# Reading a minibinder interface on a DUF433 protein

The target is a bacterial DUF433 domain-containing protein, and the sequence used here may represent a single domain of it.

Target sequence: MSAFDWSDCPAVERVPGKVSGAWLFKDTRVPVKALFQNLEGGATVDEFLDWFPGVARAQVDAVLDHHCRP

The binder is a 92-residue minibinder that starts from this sequence: DLPDGYSVELTVEVDEDGRMTFITLTVLKDGVPVDKGDLLIARRKDKVQALIFIGGLSEKSKEVVIKVANEIIEEYRKQGYEVIVYIFPDNQ

Predicted structure:
Amino acid sequence: MSAFDWSDCPAVERVPGKVSGAWLFKDTRVPVKALFQNLEGGATVDEFLDWFPGVARAQVDAVLDHHCRP
Amino acid sequence: DLPDGYSVELTVEVDEDGRMTFITLTVLKDGVPVDKGDLLIARRKDKVQALIFIGGLSEKSKEVVIKVANEIIEEYRKQGYEVIVYIFPDNQ
Repeated sequence: MSAFDWSDCPAVERVPGKVSGAWLFKDTRVPVKALFQNLEGGATVDEFLDWFPGVARAQVDAVLDHHCRP
Repeated sequence: DLPDGYSVELTVEVDEDGRMTFITLTVLKDGVPVDKGDLLIARRKDKVQALIFIGGLSEKSKEVVIKVANEIIEEYRKQGYEVIVYIFPDNQ
């Protein structure tokens, strides 16, 4: 997950000074890495969304689609 | 406790639903801000995720932020929460 380029993903953003400049789900303070850490720990996407209610399902879908691009 | 001359100023914001707490930890050296870390707290029932962001901080500031964040996390544990901690050492 390190050094992955999210700049082409419309569902995420990086804002200087916001959460140490981490890649965040757009319009939230929730880091994209939190999704992958939750999934690795056995959580479902539905459980992740319950943890972080500011994140939309469509944003997760976009991130997962971008991450798995050929 | 903290290294000589170091202190931390906390800025706390809670989301509308009370589900997330956003804590900015401003590290001060001799009263002057030198670094900022972040601690995000997500709550779900009797569990908490604590996300600590220390990317780009000096080694001293990382030490300070982690120490203060751990004190905050221990308060959640004392209240009966199971706390899952994630540390983000880089800005990606």

The site spans loops and helices of the target. Its loops present V19, S20, R29, V30, P31, F52 and P53, while its helices contribute K33, Q37, N38, D50 and W51. The binder meets this mix of nonpolar, polar and charged groups with five strands and their adjoining loops.

All structures and effects on binding here are computed, not measured, with each outcome reflecting how a structure prediction model judges the interface. Every variant is built on the best design so far, called the incumbent, and compared with it. Mutations always refer to the binder.

## 1. Y86R

Y86R is predicted to bind better than the starting design and becomes the incumbent. On strand 5, arginine rests against target Q37 as tyrosine did, and nearby binder F88 gains contact with target P31. A flexible, charged side chain may suit this polar spot while letting its aromatic neighbour settle.

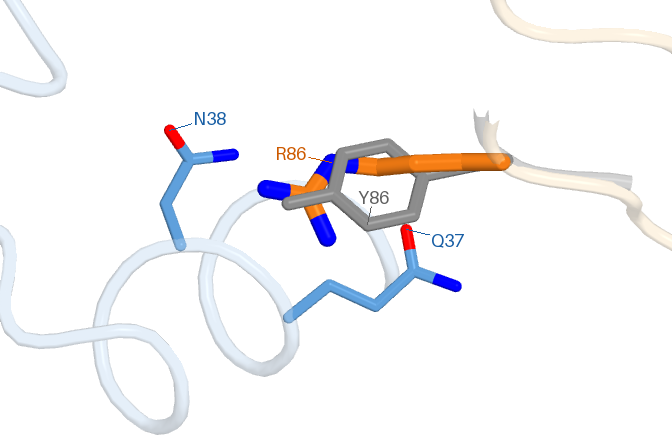
Y86R beside target Q37 and N38, with the old side chain gray, the new one orange and target residues blue. Only one of the repeated predictions is pictured each time, with dashes for its possible hydrogen bonds; a bond that most other predictions lack is treated as absent in the text.

## 2. E13D

E13D improves predicted binding and is carried forward. This strand 1 position forms a salt bridge with target R29 both before and after the mutation. Aspartate is one methylene shorter and may lose less freedom on pairing, but the contacts alone do not explain the gain.

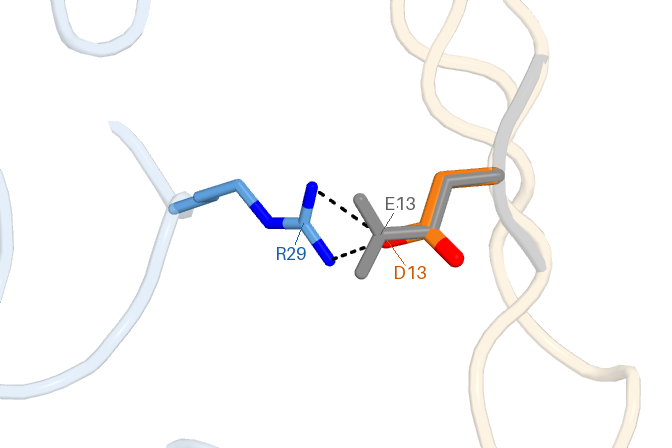
E13D next to target R29.

## 3. L40F + Q92H

With L40F + Q92H, predicted binding is worse, so the incumbent stands. On strand 3, phenylalanine keeps leucine's contact with target V19 and reaches R29, but binder D38 loses its hold on target V19 and the S20 backbone. At the binder's tail, glutamine lay against target S2 and hydrogen-bonded to R14, whereas histidine only grazes S2 and W23. Either mutation could be responsible.

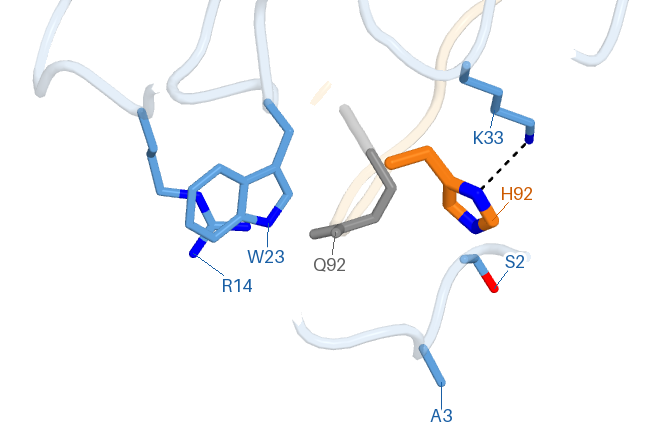
Q92H among target S2, A3, R14, W23 and K33.

## 4. L40N

L40N is predicted to bind worse and is dropped. Asparagine exchanges leucine's contact with target V19 for a hydrogen bond to the backbone of target R29. Burying an amide costs it its bonds to water, so the new bond probably fails to repay the lost nonpolar packing.

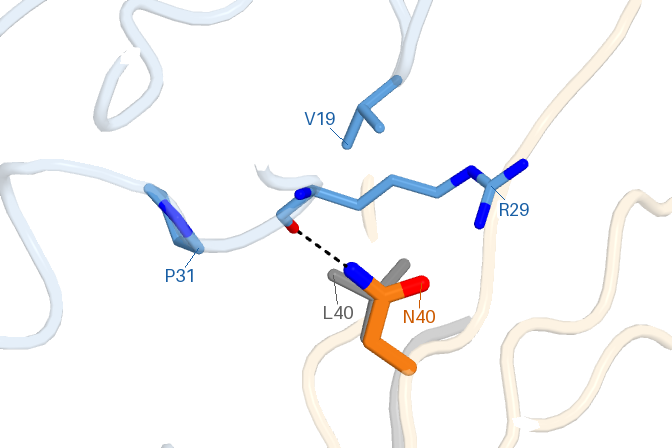
L40N with target V19, R29 and P31.

## 5. L51S

L51S makes predicted binding far worse and is not kept. Leucine on strand 4 lies against target P31, while serine finds no lasting partner. Binder L40 also loses target V19, and binder F88 loses target P31, suggesting that bulk at position 51 supports a wider hydrophobic cluster.

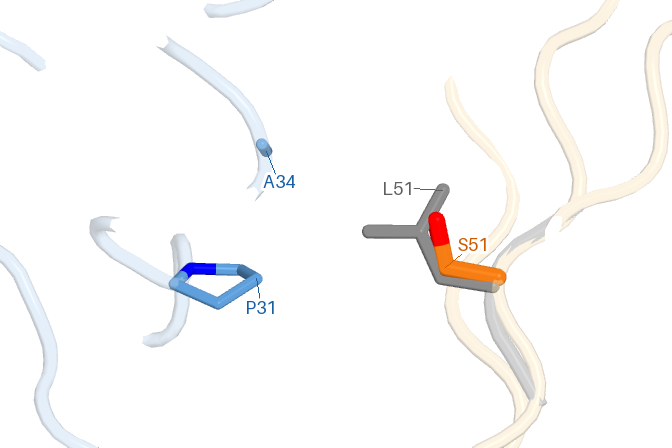
L51S facing target P31 and A34.

## 6. D17T + L51M

The pair D17T + L51M is predicted to bind better, and both mutations join the incumbent. In a binder loop, threonine meets target P53, where aspartate had no consistent contact. Methionine retains target P31 and extends to F52, while binder L40 also picks up target P31. Both mutations plausibly improve coverage of nonpolar surface, but their contributions cannot be separated.

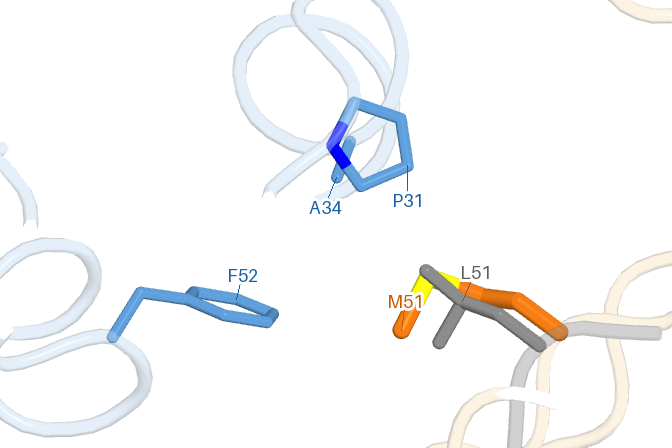
L51M with target P31, A34 and F52.

## 7. L40W + A42M

L40W + A42M is predicted to bind far worse, leaving the incumbent in place. Before mutation, these strand 3 residues fit against the target, leucine at V19 and P31 and alanine at W51 and F52. The variant cannot be placed reliably on the target, so its contacts are unknown. Enlarging both side chains may overcrowd the interface.

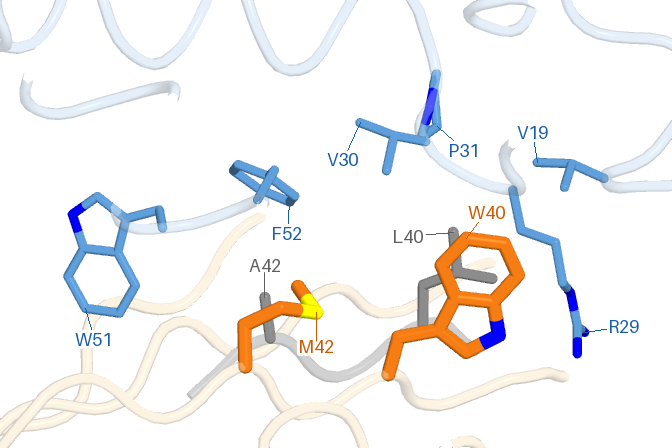
L40W + A42M with target V19, R29, V30, P31, W51 and F52.

## 8. Q49I

For Q49I, the prediction is far worse binding, and glutamine stays. Isoleucine on strand 4 still touches target W51 but cannot reproduce the hydrogen bond to target N38. Binder M51 and F53 also shed contacts. The glutamine amide may both satisfy a polar partner and help position the strand.

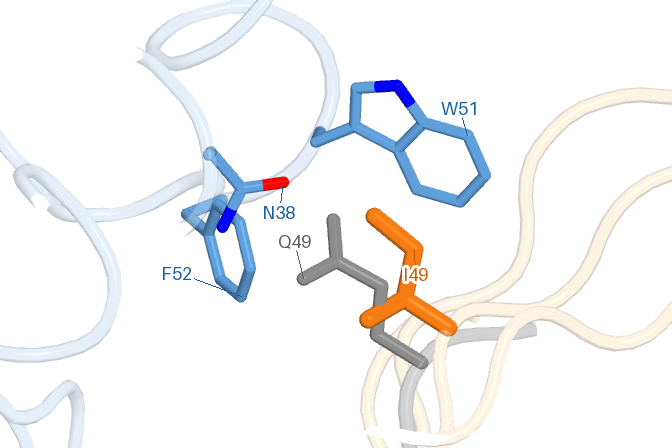
Q49I near target N38, W51 and F52.

## 9. R44N

R44N leaves predicted binding about the same and is not adopted. On strand 3, asparagine replaces the salt bridge to target D50 with a hydrogen bond and stays against target W51. A positive charge therefore seems dispensable here when another polar interaction takes its place.

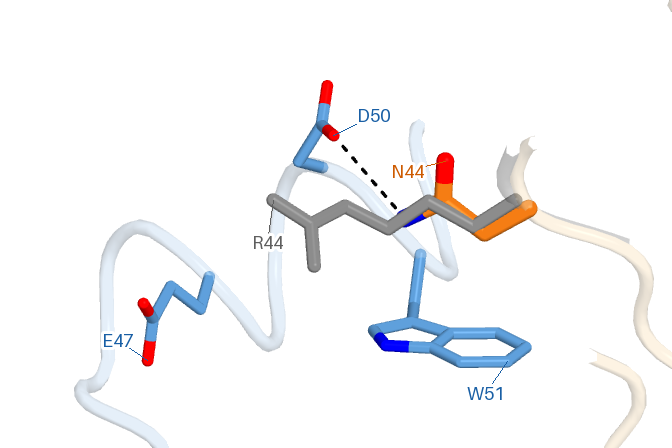
R44N alongside target E47, D50 and W51.

## 10. F88V + N91T

F88V + N91T gives far worse predicted binding and is set aside. The phenylalanine on strand 5 spans target P31, K33 and Q37, but valine reaches only K33. In the binder's terminal loop, threonine gives up asparagine's hydrogen bond to the target S20 backbone and merely brushes K33. Lost aromatic coverage, a loosened loop or both could account for the result.

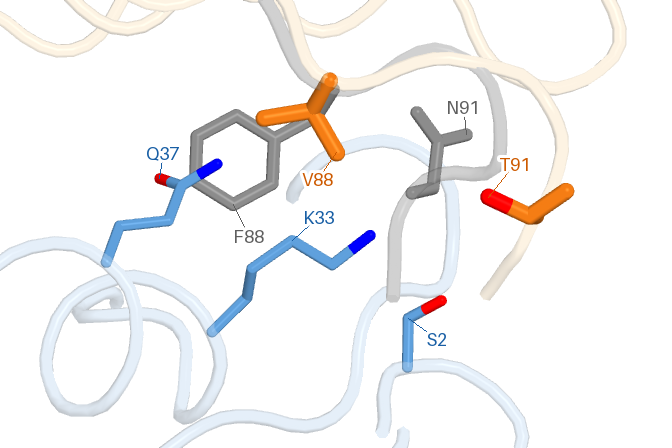
F88V + N91T with target S2, K33 and Q37, the old binder overlaid on the new pose.

## 11. L40Q

L40Q is predicted to bind worse, so leucine remains. Like asparagine, glutamine hydrogen-bonds to the backbone of target R29, here at the expense of packing against target V19 and P31. The similar results for amides of different lengths suggest that polarity is the difficulty.

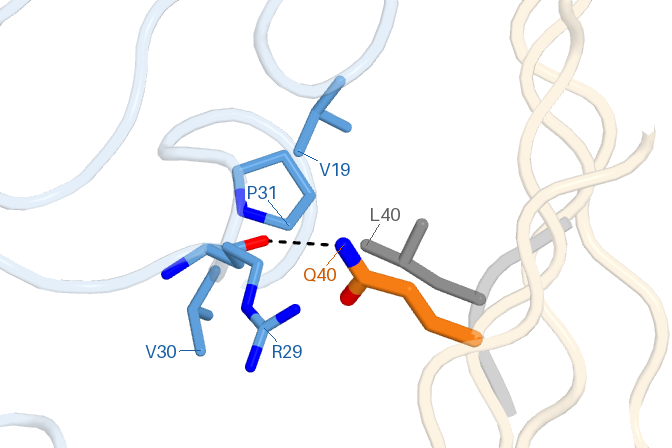
L40Q amid target V19, R29, V30 and P31.

## 12. M20V + R44F

Predicted binding is far worse with M20V + R44F, and neither mutation is retained. Methionine on strand 2 reaches target V30 and F52, while the shorter valine makes no stable contact. Phenylalanine still lies against target D50 and W51 but cannot form arginine's salt bridge. Binder R19 also lets go of the target D50 backbone and P53, so this whole region may loosen through either mutation or both.

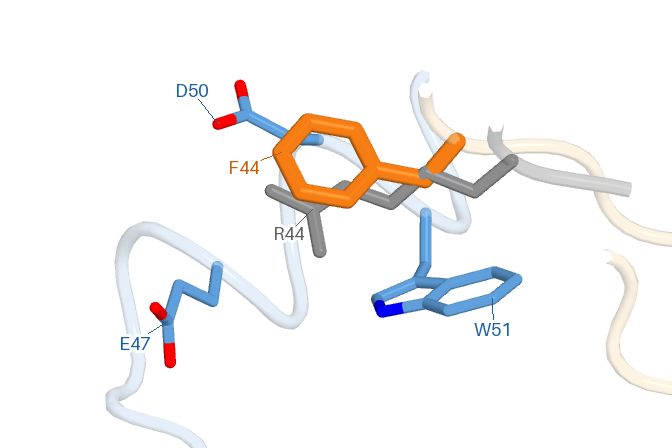
R44F beside target E47, D50 and W51.

## 13. F22W

F22W is predicted to bind far worse and is discarded. On strand 2, phenylalanine sits against target R29, and tryptophan adds target K18 and V19. Elsewhere, however, binder M20, F53 and F88 lose target V30, S20 and P31, respectively. The larger ring may gain its local contacts by disturbing the overall fit.

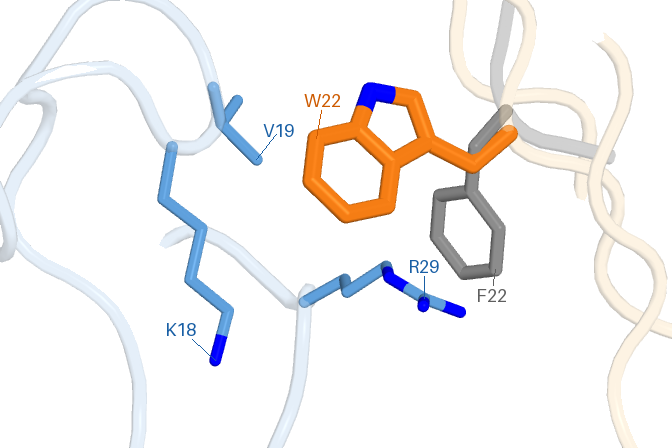
F22W with target K18, V19 and R29.

## 14. G37T + N91V

G37T + N91V yields far worse predicted binding, and the incumbent holds. On strand 3, threonine hydrogen-bonds to target S20, which glycine only skimmed. Valine, meanwhile, loses asparagine's bond to that serine's backbone and has no persistent partner. This echoes variant 10, although neither isolates position 91, and replacing glycine could itself strain the strand.

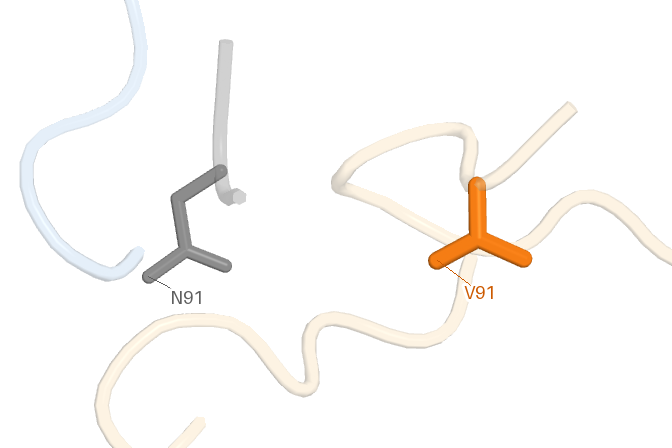
N91V with the old binder overlaid on the new pose and no target residue near enough to draw.

## 15. M20V + F22E

The combination M20V + F22E is predicted to bind far worse and is left behind. Valine again loses target V30 and F52. Glutamate forms a salt bridge with target R29 in place of aromatic packing, which may add little because binder D13 already pairs with that arginine. Binder R19 loses the same contacts as in variant 12, casting suspicion on the shared M20V without isolating it.

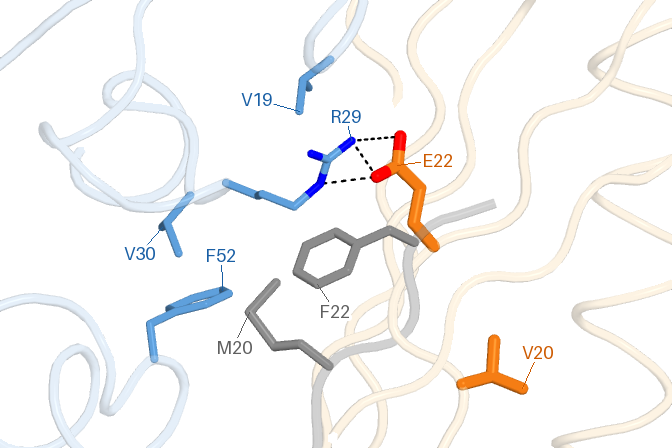
M20V + F22E among target V19, R29, V30 and F52.

## 16. F22Y + F53L

F22Y + F53L worsens predicted binding and is not carried forward. Tyrosine preserves the contact with target R29. On strand 4, leucine keeps target V19 and P31 and hydrogen-bonds through its backbone to S20, but loses phenylalanine's packing against S20 and A22. Binder M20, L40 and M51 lose contacts too, suggesting a less snug hydrophobic cluster, though either mutation could cause it.

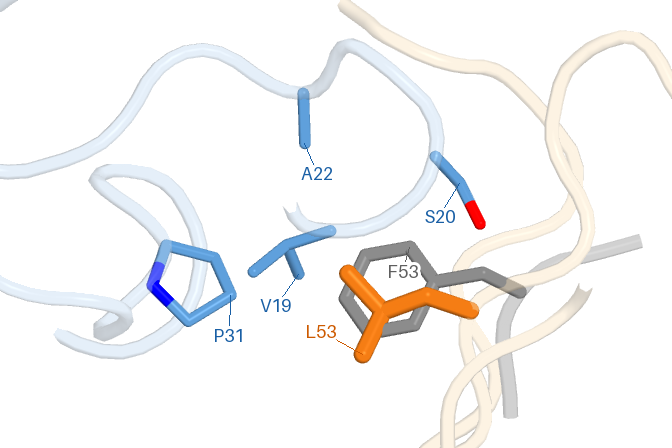
F53L facing target V19, S20, A22 and P31.

## The best design and what this target wants

The best design is variant 6, which carries E13D + D17T + L51M + Y86R. It is predicted to bind far better than the start, and its interface is modelled with confidence.

Final sequence: DLPDGYSVELTVDVDETGRMTFITLTVLKDGVPVDKGDLLIARRKDKVQAMIFIGGLSEKSKEVVIKVANEIIEEYRKQGYEVIVRIFPDNQ

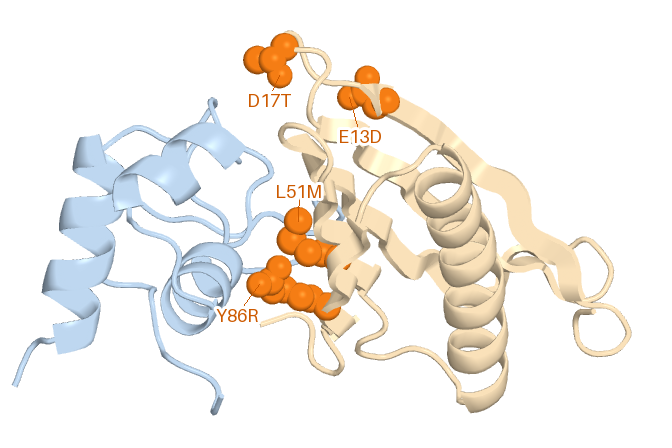
The whole final complex, with the target pale blue, the binder pale orange and side chains that differ from the start as orange spheres.

The predictions favor a closely fitted hydrophobic centre. Binder M20, L40, M51 and F53 together cover target V19, V30, P31 and F52, with the small binder A42 against target W51 and F52. Binder F22 lies along target R29, and binder F88 spans target P31, K33 and Q37. Single mutations support leucine at 40, phenylalanine over tryptophan at 22 and a sizeable nonpolar residue at 51. The preferences at 20, 42, 53 and 88, and for threonine at 17, rest on paired mutations.

Around that centre, the predictions favor well-matched polar groups: glutamine at binder position 49 for target N38, aspartate at 13 for target R29, arginine at 86 beside target Q37 and, less certainly, asparagine at 91 for target S20. Position 44 accepts either arginine or asparagine opposite target D50.

The predictions argue against amides at binder position 40, serine at 51, tryptophan at 22 and removing the hydrogen-bonding group at 49. Paired mutations also caution against aromatic rings at 40 and shorter side chains at 20 or 88. Above all, they disfavor gaining a local contact at the cost of the surrounding nonpolar packing.